Side-chain edits in a helical minibinder against HscB

The target was the Fe-S protein assembly co-chaperone HscB from a Chitinophagaceae bacterium: MNYFELFDIPETLHVDKNELSQKYFALQKKYHPDFFSNASEDEQAEVLEKSSLINKGYKIFLDGDETIKYVLEIKGLMEQEEKYDLPPDFLIEMMELNESLADIDDSSLEEAETNISQLEKHLYDKVQNIIEDYNETNTTNEQLLQVKDYYYKKKYLKRILERLDGIRNIATQN

The starting design was a 66-residue minibinder: SELRREIERLVKQQEKVDKKLIAVERKIAENGEPDEELEREARRLSRQLQSGGRELQDVFDKYLDE

Predicted starting complex, target first:
Amino acid sequence: MNYFELFDIPETLHVDKNELSQKYFALQKKYHPDFFSNASEDEQAEVLEKSSLINKGYKIFLDGDETIKYVLEIKGLMEQEEKYDLPPDFLIEMMELNESLADIDDSSLEEAETNISQLEKHLYDKVQNIIEDYNETNTTNEQLLQVKDYYYKKKYLKRILERLDGIRNIATQN
Amino acid sequence: SELRREIERLVKQQEKVDKKLIAVERKIAENGEPDEELEREARRLSRQLQSGGRELQDVFDKYLDE
């Protein structure tokens, strides 16, 4: 049983937040450990295991990137601890972006954040229809490999954005 | 810094290998008949490109971890 089956949500690359909240709340009413404090030791263990799975699935489905990763994993298109080779042109672009952070001041910080956000949007635009129109039966592995490429490119953009956030925080504290 | 320079070197090396592979593949397509030497060279360059890509990715990961 996978997390989509556990939550009674059709397999998707994007879980609707309202539906997720409703399904999570219903599962919490059914399996929360606090409601089983007087149950047998075996029943308490089963409820704790179920509650743990519910919380893991909820955390995954709240995060669009983690949802994509999960779907790719259950489709056999992503491995744990996988090393993914990105195009050299993309890596150079990421390196140049990262090096530009050394010259950031208060007047250019907002521009840098906007540029990173625009690049993320550009990457997402290429796969938006695949993500939004995902169908367990009709979506091809070739389409999912494009989503996998997006996932890893976004991962590096996020690392660069985290560095920019670190620069902002250090400047604020000093 | 040093990892940045290594990335730049590896990218240039990858571009050089890729250009050679494209040229060999073009010759194979233009010949219209099998040429074992050209096909062997294409496989060698393809393996070199793959190995260099993994090396580049590893160095880049270290660069971002600094």

The site on the target combined a loop, Lys83 to Leu86, with a helix presenting nonpolar Pro88, Leu91, Ile92, Met94 and Met95, followed by polar Asn98 and Glu99. Another helical stretch supplied Tyr156, Arg159, Ile160 and Arg163. Below, residues numbered 83 or higher always belong to the target, and lower numbers to the binder. All structures and effects on binding were computed, and none was measured.

Initially, the binder's first helix laid Arg4, Ile7, Glu8, Val11 and Gln14 along the stretch from Pro88 to Glu99. Its second helix set Leu56, Phe60 and Tyr63 against the same stretch and also reached the loop and the arginines. Each mutant was made from the running best and compared with it.

The first mutant had glutamine in place of Glu15 and phenylalanine in place of Tyr63, and was predicted to destabilize the complex greatly. Glu15 had no consistent partner, whereas Tyr63 had rested on the target's Met95 and hydrogen-bonded to Asn98 and Glu99. Losing that hydroxyl may have mattered, but the mutant could not be placed reliably on the target, and neither edit was tested alone.

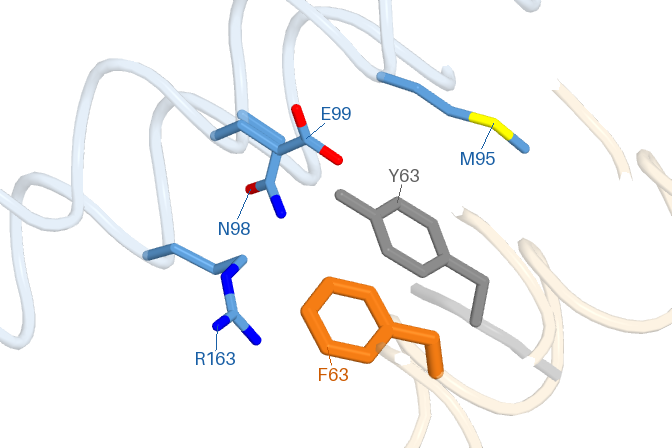
Phenylalanine (orange) in place of Tyr63 (gray), with target residues Met95, Asn98, Glu99 and Arg163 in blue. The close-ups each come from a single predicted structure, whose polar contacts are dashed; the text follows the consensus of the predictions, so the two can differ.

Glutamate in place of Leu64, near the end of the second helix, was predicted to be strongly beneficial. The leucine had lain against the target's Tyr156 and Arg159, with a backbone hydrogen bond to Arg163. Glutamate still touched Tyr156, but also hydrogen-bonded to it and formed a salt bridge with Arg159. Elsewhere, binder Asp61 gained a salt bridge with Lys83, Gln57 left Tyr84, and both stopped hydrogen-bonding to Tyr156. An acid probably suited this arginine-rich corner better than a hydrocarbon did. This mutant became the running best.

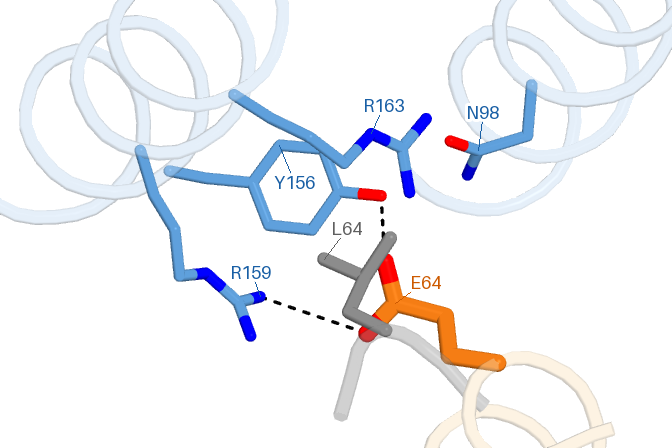
Glutamate in place of Leu64, with target Asn98, Tyr156, Arg159 and Arg163.

Asparagine in place of Gly53 was predicted to be neutral. Glycine had only grazed the target's Asp85, while asparagine reached from the second helix to Pro88. The added contact brought no evident advantage, and glycine stayed.

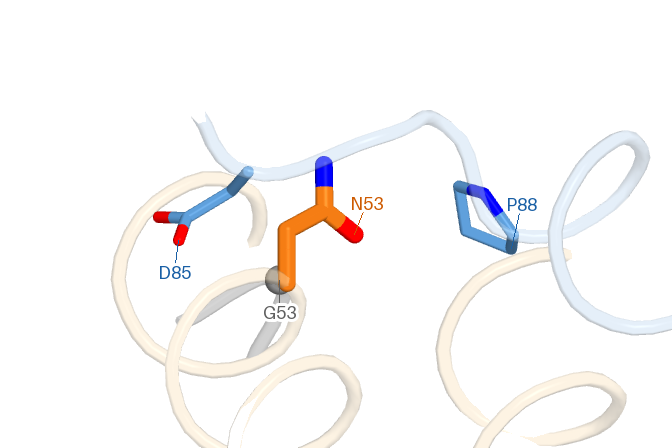
Asparagine in place of Gly53, near target Asp85 and Pro88.

With glutamate in place of Leu56, the prediction was severe destabilization. Leucine had covered the target's Pro88 and Leu91, and no dependable binding arrangement emerged for the mutant. A likely reason was the cost of stripping water from a carboxylate against a nonpolar surface that offered nothing in return.

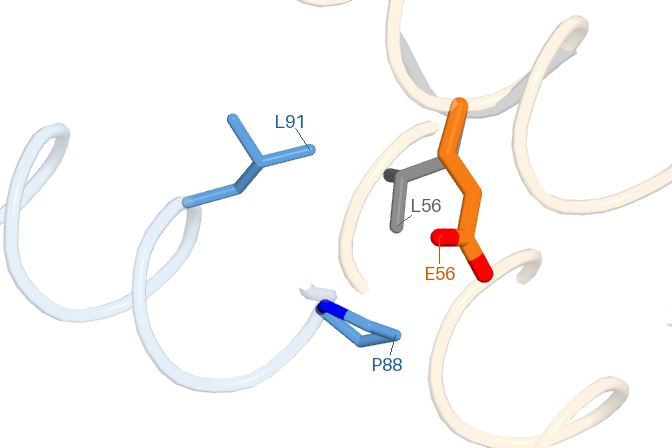
Glutamate in place of Leu56, beside target Pro88 and Leu91.

Threonine in place of Gln14, together with serine in place of Glu64, was predicted to be highly deleterious. Threonine touched the target's Pro88 as glutamine had. Serine preserved the hydrogen bond to Tyr156 but lost the packing against it and the salt bridge with Arg159. That suggested glutamate's length and charge mattered, although the threonine could have shared the blame.

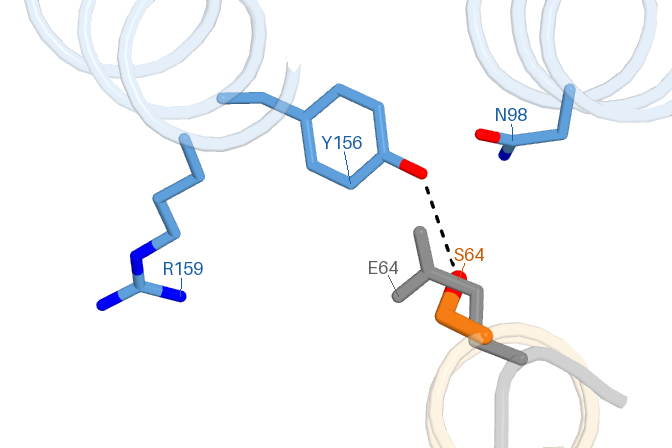
Serine in place of Glu64, with target Asn98, Tyr156 and Arg159.

The next mutant carried methionine in place of Phe60 and phenylalanine in place of Glu64, and was predicted to destabilize the complex substantially. Phe60 had spanned the target's Leu91, Met94, Met95 and Tyr156, of which methionine retained only Leu91 and Tyr156. The new ring at 64 spread over Met94, Asn98, Tyr156, Arg159 and Ile160, and binder Asp61 and Tyr63 regained hydrogen bonds to Tyr156 and Asn98, respectively. Those gains apparently could not offset losing the central ring, the Arg159 salt bridge, or both.

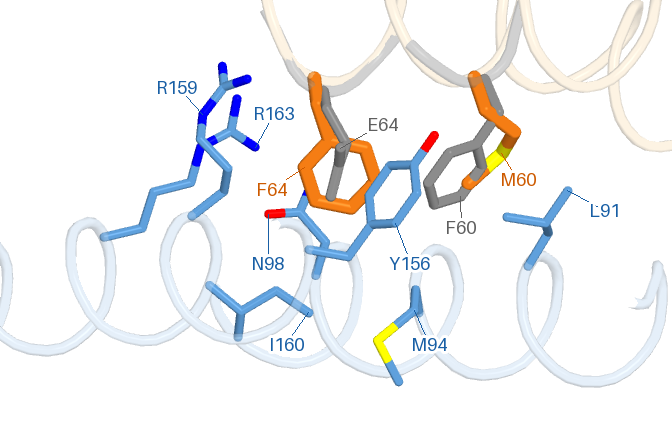
Methionine in place of Phe60 and phenylalanine in place of Glu64, with the old binder superposed on the new pose, among target residues including Leu91, Met94, Tyr156 and Arg159.

Leucine in place of Glu8 and lysine in place of Leu56 were together predicted to be strongly deleterious. Position 8 switched from the target's Met95 to Ile92. The lysine kept Leu91 but left Pro88, pairing with Asp85 and hydrogen-bonding to the Leu86 backbone. Binder Gln14 and Gln57 also gained loop contacts, while Val11 lost Ile92, Gln14 lost Pro88 and Phe60 lost Met94. Trading nonpolar packing for loop contacts seemed a poor exchange, though the edits' separate effects were unknown.

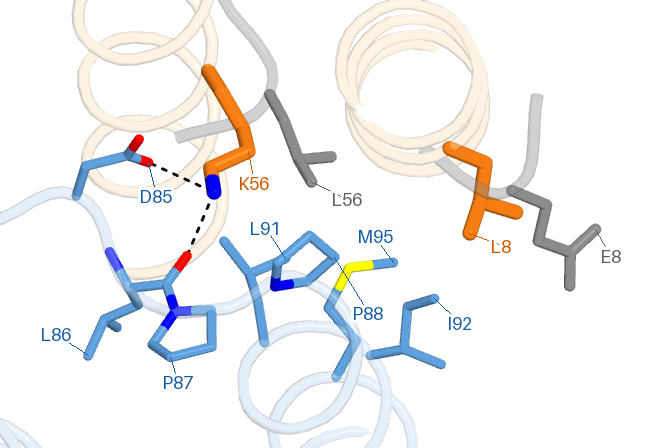
Leucine in place of Glu8 and lysine in place of Leu56, with target Asp85 to Pro88, Leu91, Ile92 and Met95.

Glutamine in place of Tyr63 was predicted to destabilize the complex sharply. In the running best, the tyrosine lay on the target's Met95 and hydrogen-bonded to Glu99. Glutamine can also donate hydrogen bonds but lacks a broad ring, which may have been the problem. The mutant's placement was too uncertain to check this.

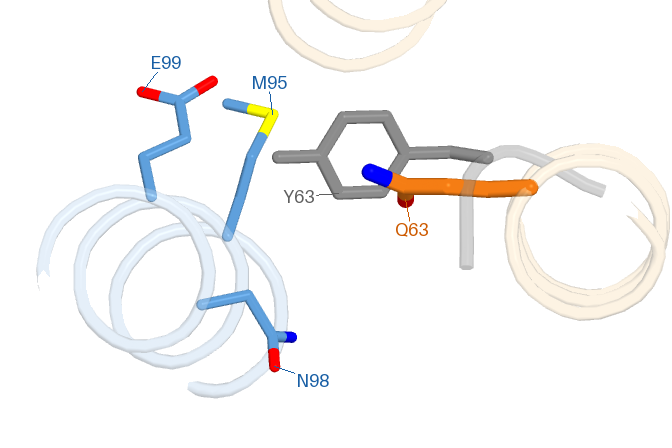
Glutamine in place of Tyr63, overlaid on the earlier design's pose, with target Met95, Asn98 and Glu99.

Leucine in place of Tyr63 was predicted to be very deleterious, and likewise gave no trustworthy model of the complex. Hydrophobicity alone apparently did not replace tyrosine at this boundary between the target's nonpolar Met95 and charged Glu99.

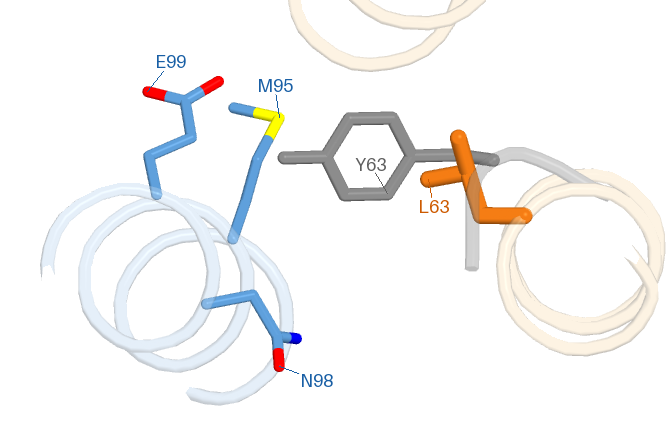
Leucine in place of Tyr63, overlaid on the earlier design's pose, with target Met95, Asn98 and Glu99.

A mutant with alanine in place of Val11 and asparagine in place of Gln57 was predicted to stabilize the complex. Valine had touched the target's Pro88 and Ile92, and alanine kept only Ile92 in this model. Asparagine, like glutamine, rested on Asp85 and hydrogen-bonded to the Leu86 backbone, while binder Arg4 lost its packing against Glu99. These contacts did not explain the gain. Both shorter side chains were carried into the running best.

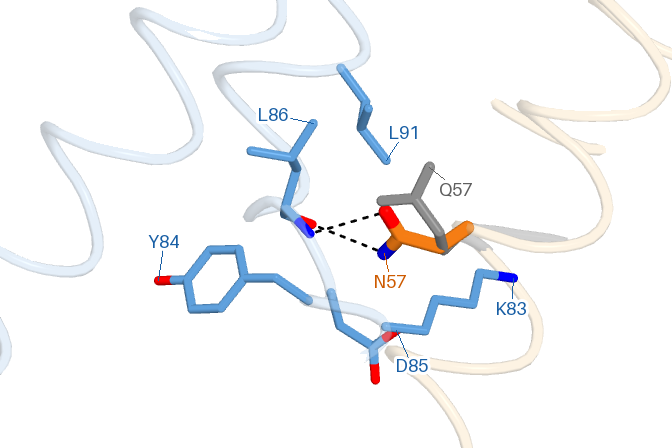
Asparagine in place of Gln57, with target Lys83 to Leu86 and Leu91.

Valine in place of Glu8, combined with tryptophan in place of Tyr63, was predicted to be beneficial. Glu8 had lain against the target's Met95, whereas valine only brushed Ile92 and Met95. Tyr63 by then contacted just Met95, and the larger indole extended across Met95, Asn98 and Glu99. Binder Arg4 also settled back against Glu99. The wider aromatic surface was a plausible cause, but no mutant separated it from the valine. The running best took on both edits.

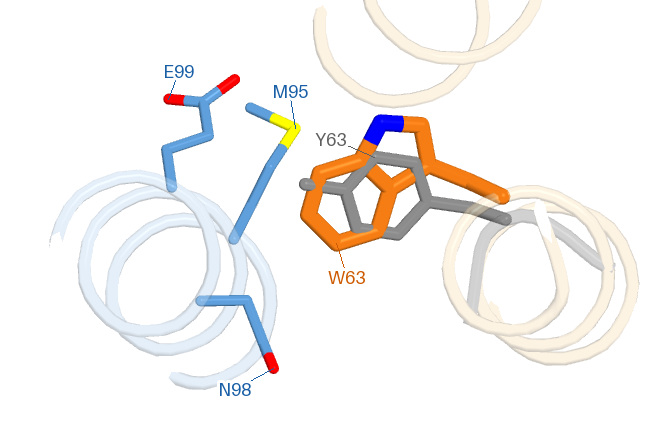
Tryptophan in place of Tyr63, with target Met95, Asn98 and Glu99.

Leucine in place of Trp63 plus phenylalanine in place of Glu64 was predicted to destabilize the complex. Leucine held none of tryptophan's contacts, and binder Arg4 no longer lay against Glu99. Phenylalanine found the target's Met95 and Asn98, giving up glutamate's hold on Tyr156 and its salt bridges, which by then involved Arg163 as well as Arg159. Either loss could have accounted for the result.

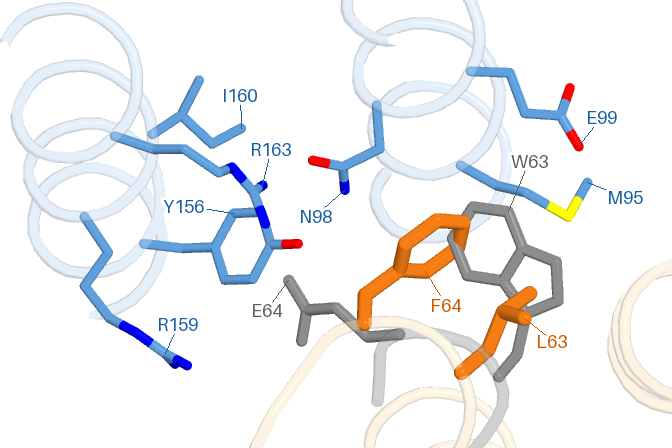
Leucine in place of Trp63 and phenylalanine in place of Glu64, with target residues including Met95, Asn98, Glu99, Tyr156, Arg159 and Arg163.

For tyrosine in place of Arg4 with alanine in place of Glu64, the predicted effect was deleterious. Tyrosine preserved arginine's packing against the target's Met95 and Glu99 but not its salt bridge with Glu99. Alanine made no lasting contact where glutamate had engaged Tyr156 and the arginines. Both edits removed charge pairing, the probable source of the penalty.

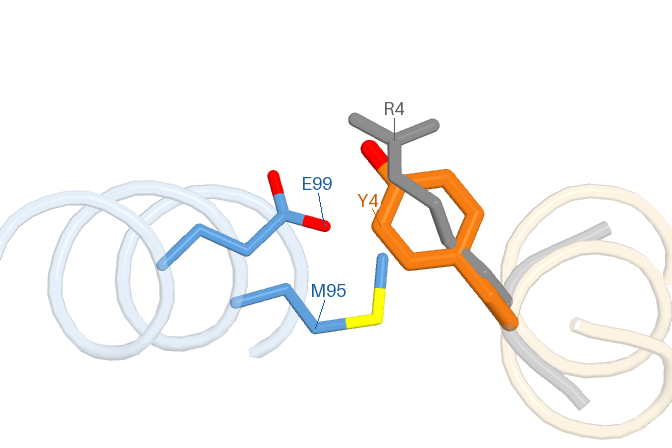
Tyrosine in place of Arg4, beside target Met95 and Glu99.

Alanine in place of Gly53 was predicted to leave stability essentially unchanged. Its methyl group turned a glancing contact with the target's Asp85 into a fuller one. Although alanine generally favors helices more than glycine does, no benefit showed, and the edit was not kept.

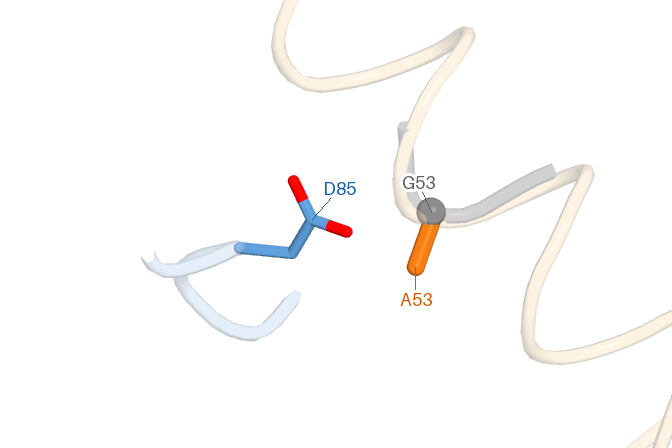
Alanine in place of Gly53, next to target Asp85.

Tryptophan in place of Leu56 was predicted to be severely deleterious. It retained leucine's contacts with the target's Pro88 and Leu91 and added Ile92, so the contacts alone gave no explanation. Perhaps the rigid indole was too bulky for the helices to seat comfortably.

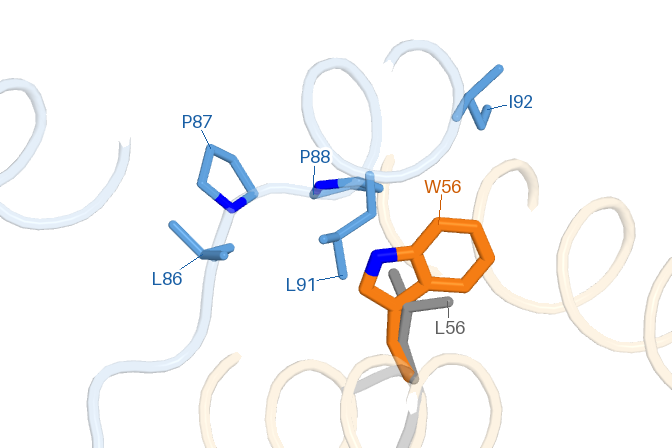
Tryptophan in place of Leu56, with target Leu86 to Pro88, Leu91 and Ile92.

Asparagine in place of Arg54 and glutamate in place of Asp61 were jointly predicted to be neutral. Position 54 kept its backbone hydrogen bond with the target's Asp85 but lost the packing and salt bridge there, while either acid at 61 paired with Lys83. The Asp85 salt bridge therefore looked dispensable. The running best was unchanged.

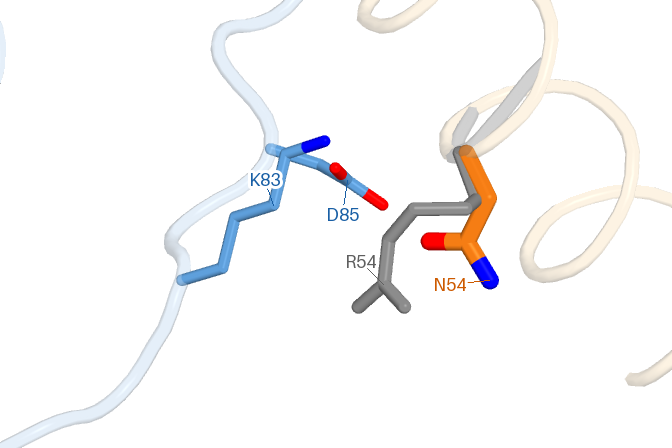
Asparagine in place of Arg54, with target Lys83 and Asp85.

Little change in stability was predicted for arginine in place of Val8 with glutamate in place of Asp61. Where valine had skimmed the surface, arginine leaned on the target's Met95 and formed a salt bridge with Glu96, and position 61 again paired with Lys83. Water may have competed well with the new charge pair at the rim of the site. Neither edit was retained.

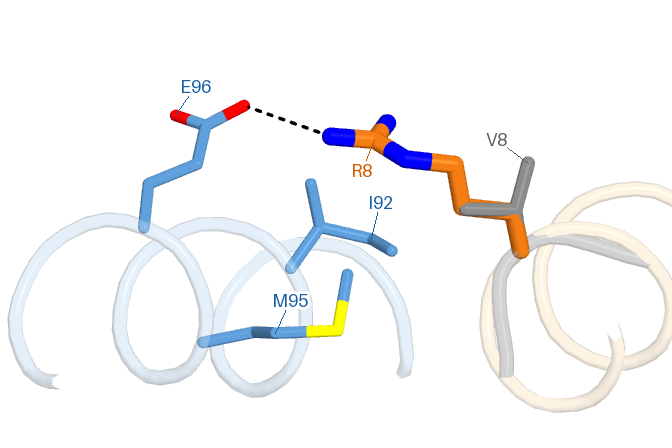
Arginine in place of Val8, with target Ile92, Met95 and Glu96.

Glutamate in place of both Arg4 and Ala11 was predicted to destabilize the complex. Glu4 still touched the target's Met95 but faced Glu99 with a like charge instead of a salt bridge, and binder Trp63 lost Glu99 too. Glu11 lay against Pro88 and Ile92, as alanine did in the running best. Repulsion at 4 and a charge against nonpolar surface at 11 were both credible causes.

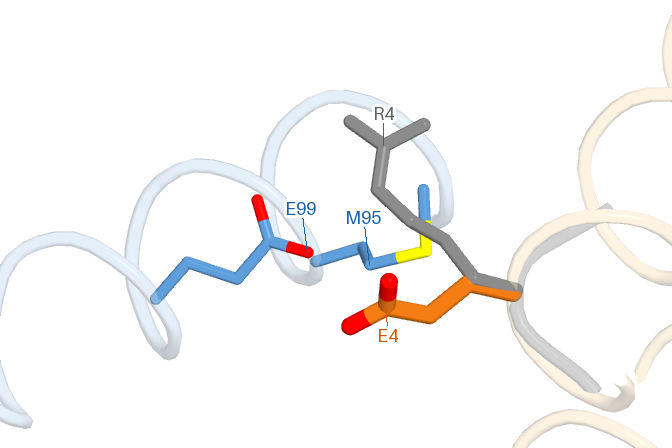
Glutamate in place of Arg4, beside target Met95 and Glu99.

Glutamine in place of Arg54, alongside tyrosine in place of Phe60, was predicted to be neutral. Glutamine retained only the backbone hydrogen bond with the target's Asp85. Tyrosine stayed against Leu91, Met95 and Tyr156, lost Met94, and hydrogen-bonded to Asn98 and Tyr156. The hydroxyl seemed tolerated, unless the edits offset each other, and neither was adopted.

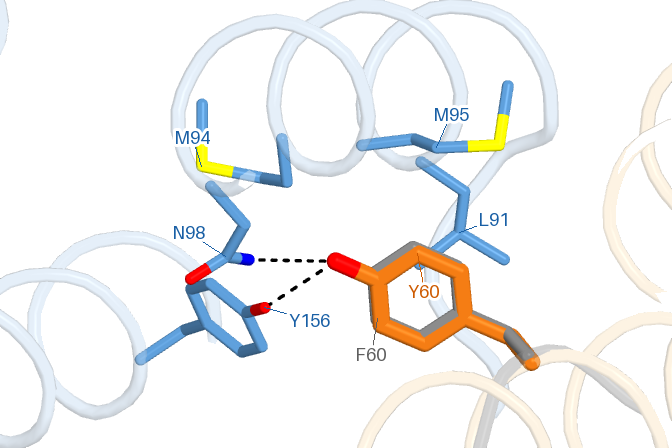
Tyrosine in place of Phe60, with target Leu91, Met94, Met95, Asn98 and Tyr156.

The best design overall had valine in place of Glu8, alanine in place of Val11, asparagine in place of Gln57, tryptophan in place of Tyr63 and glutamate in place of Leu64. Together these edits were predicted to stabilize the complex greatly relative to the start, and the interface was modelled with confidence.

Its sequence was: SELRREIVRLAKQQEKVDKKLIAVERKIAENGEPDEELEREARRLSRQLQSGGRELNDVFDKWEDE

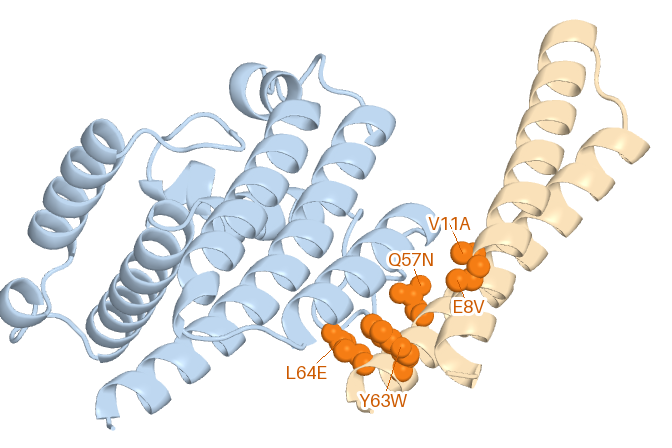
The whole final complex, with the target pale blue, the binder pale orange and the side chains that differ from the start as orange spheres.

Overall, the predictions favored a nonpolar center flanked by complementary charges. At the center, binder Leu56 covered the target's Pro88 and Leu91, and an aromatic ring at 60 bridged Leu91, Met95 and Tyr156, with Ile7, a small Ala11 and Gln14 alongside. Position 63 did best with a large aromatic bearing a polar group, tyrosine or, in the best design, tryptophan over Met95, Asn98 and Glu99. The clearest single gain came from glutamate at 64, facing Tyr156, Arg159 and Arg163. The favored design also paired Arg4 with Glu99, acids at 58 and 61 with Lys83, and Asn57 with the Leu86 backbone.

The predictions disfavored mutants with charge or extra bulk at 56, no ring at 60 or 63, no acid at 64, or acids at 4 and 11, although several of those edits were seen only in pairs. The edits at 53, 54 and 61, and arginine at 8, made little predicted difference, so adding contacts around the rim appeared less useful than matching shape and charge at the main anchors.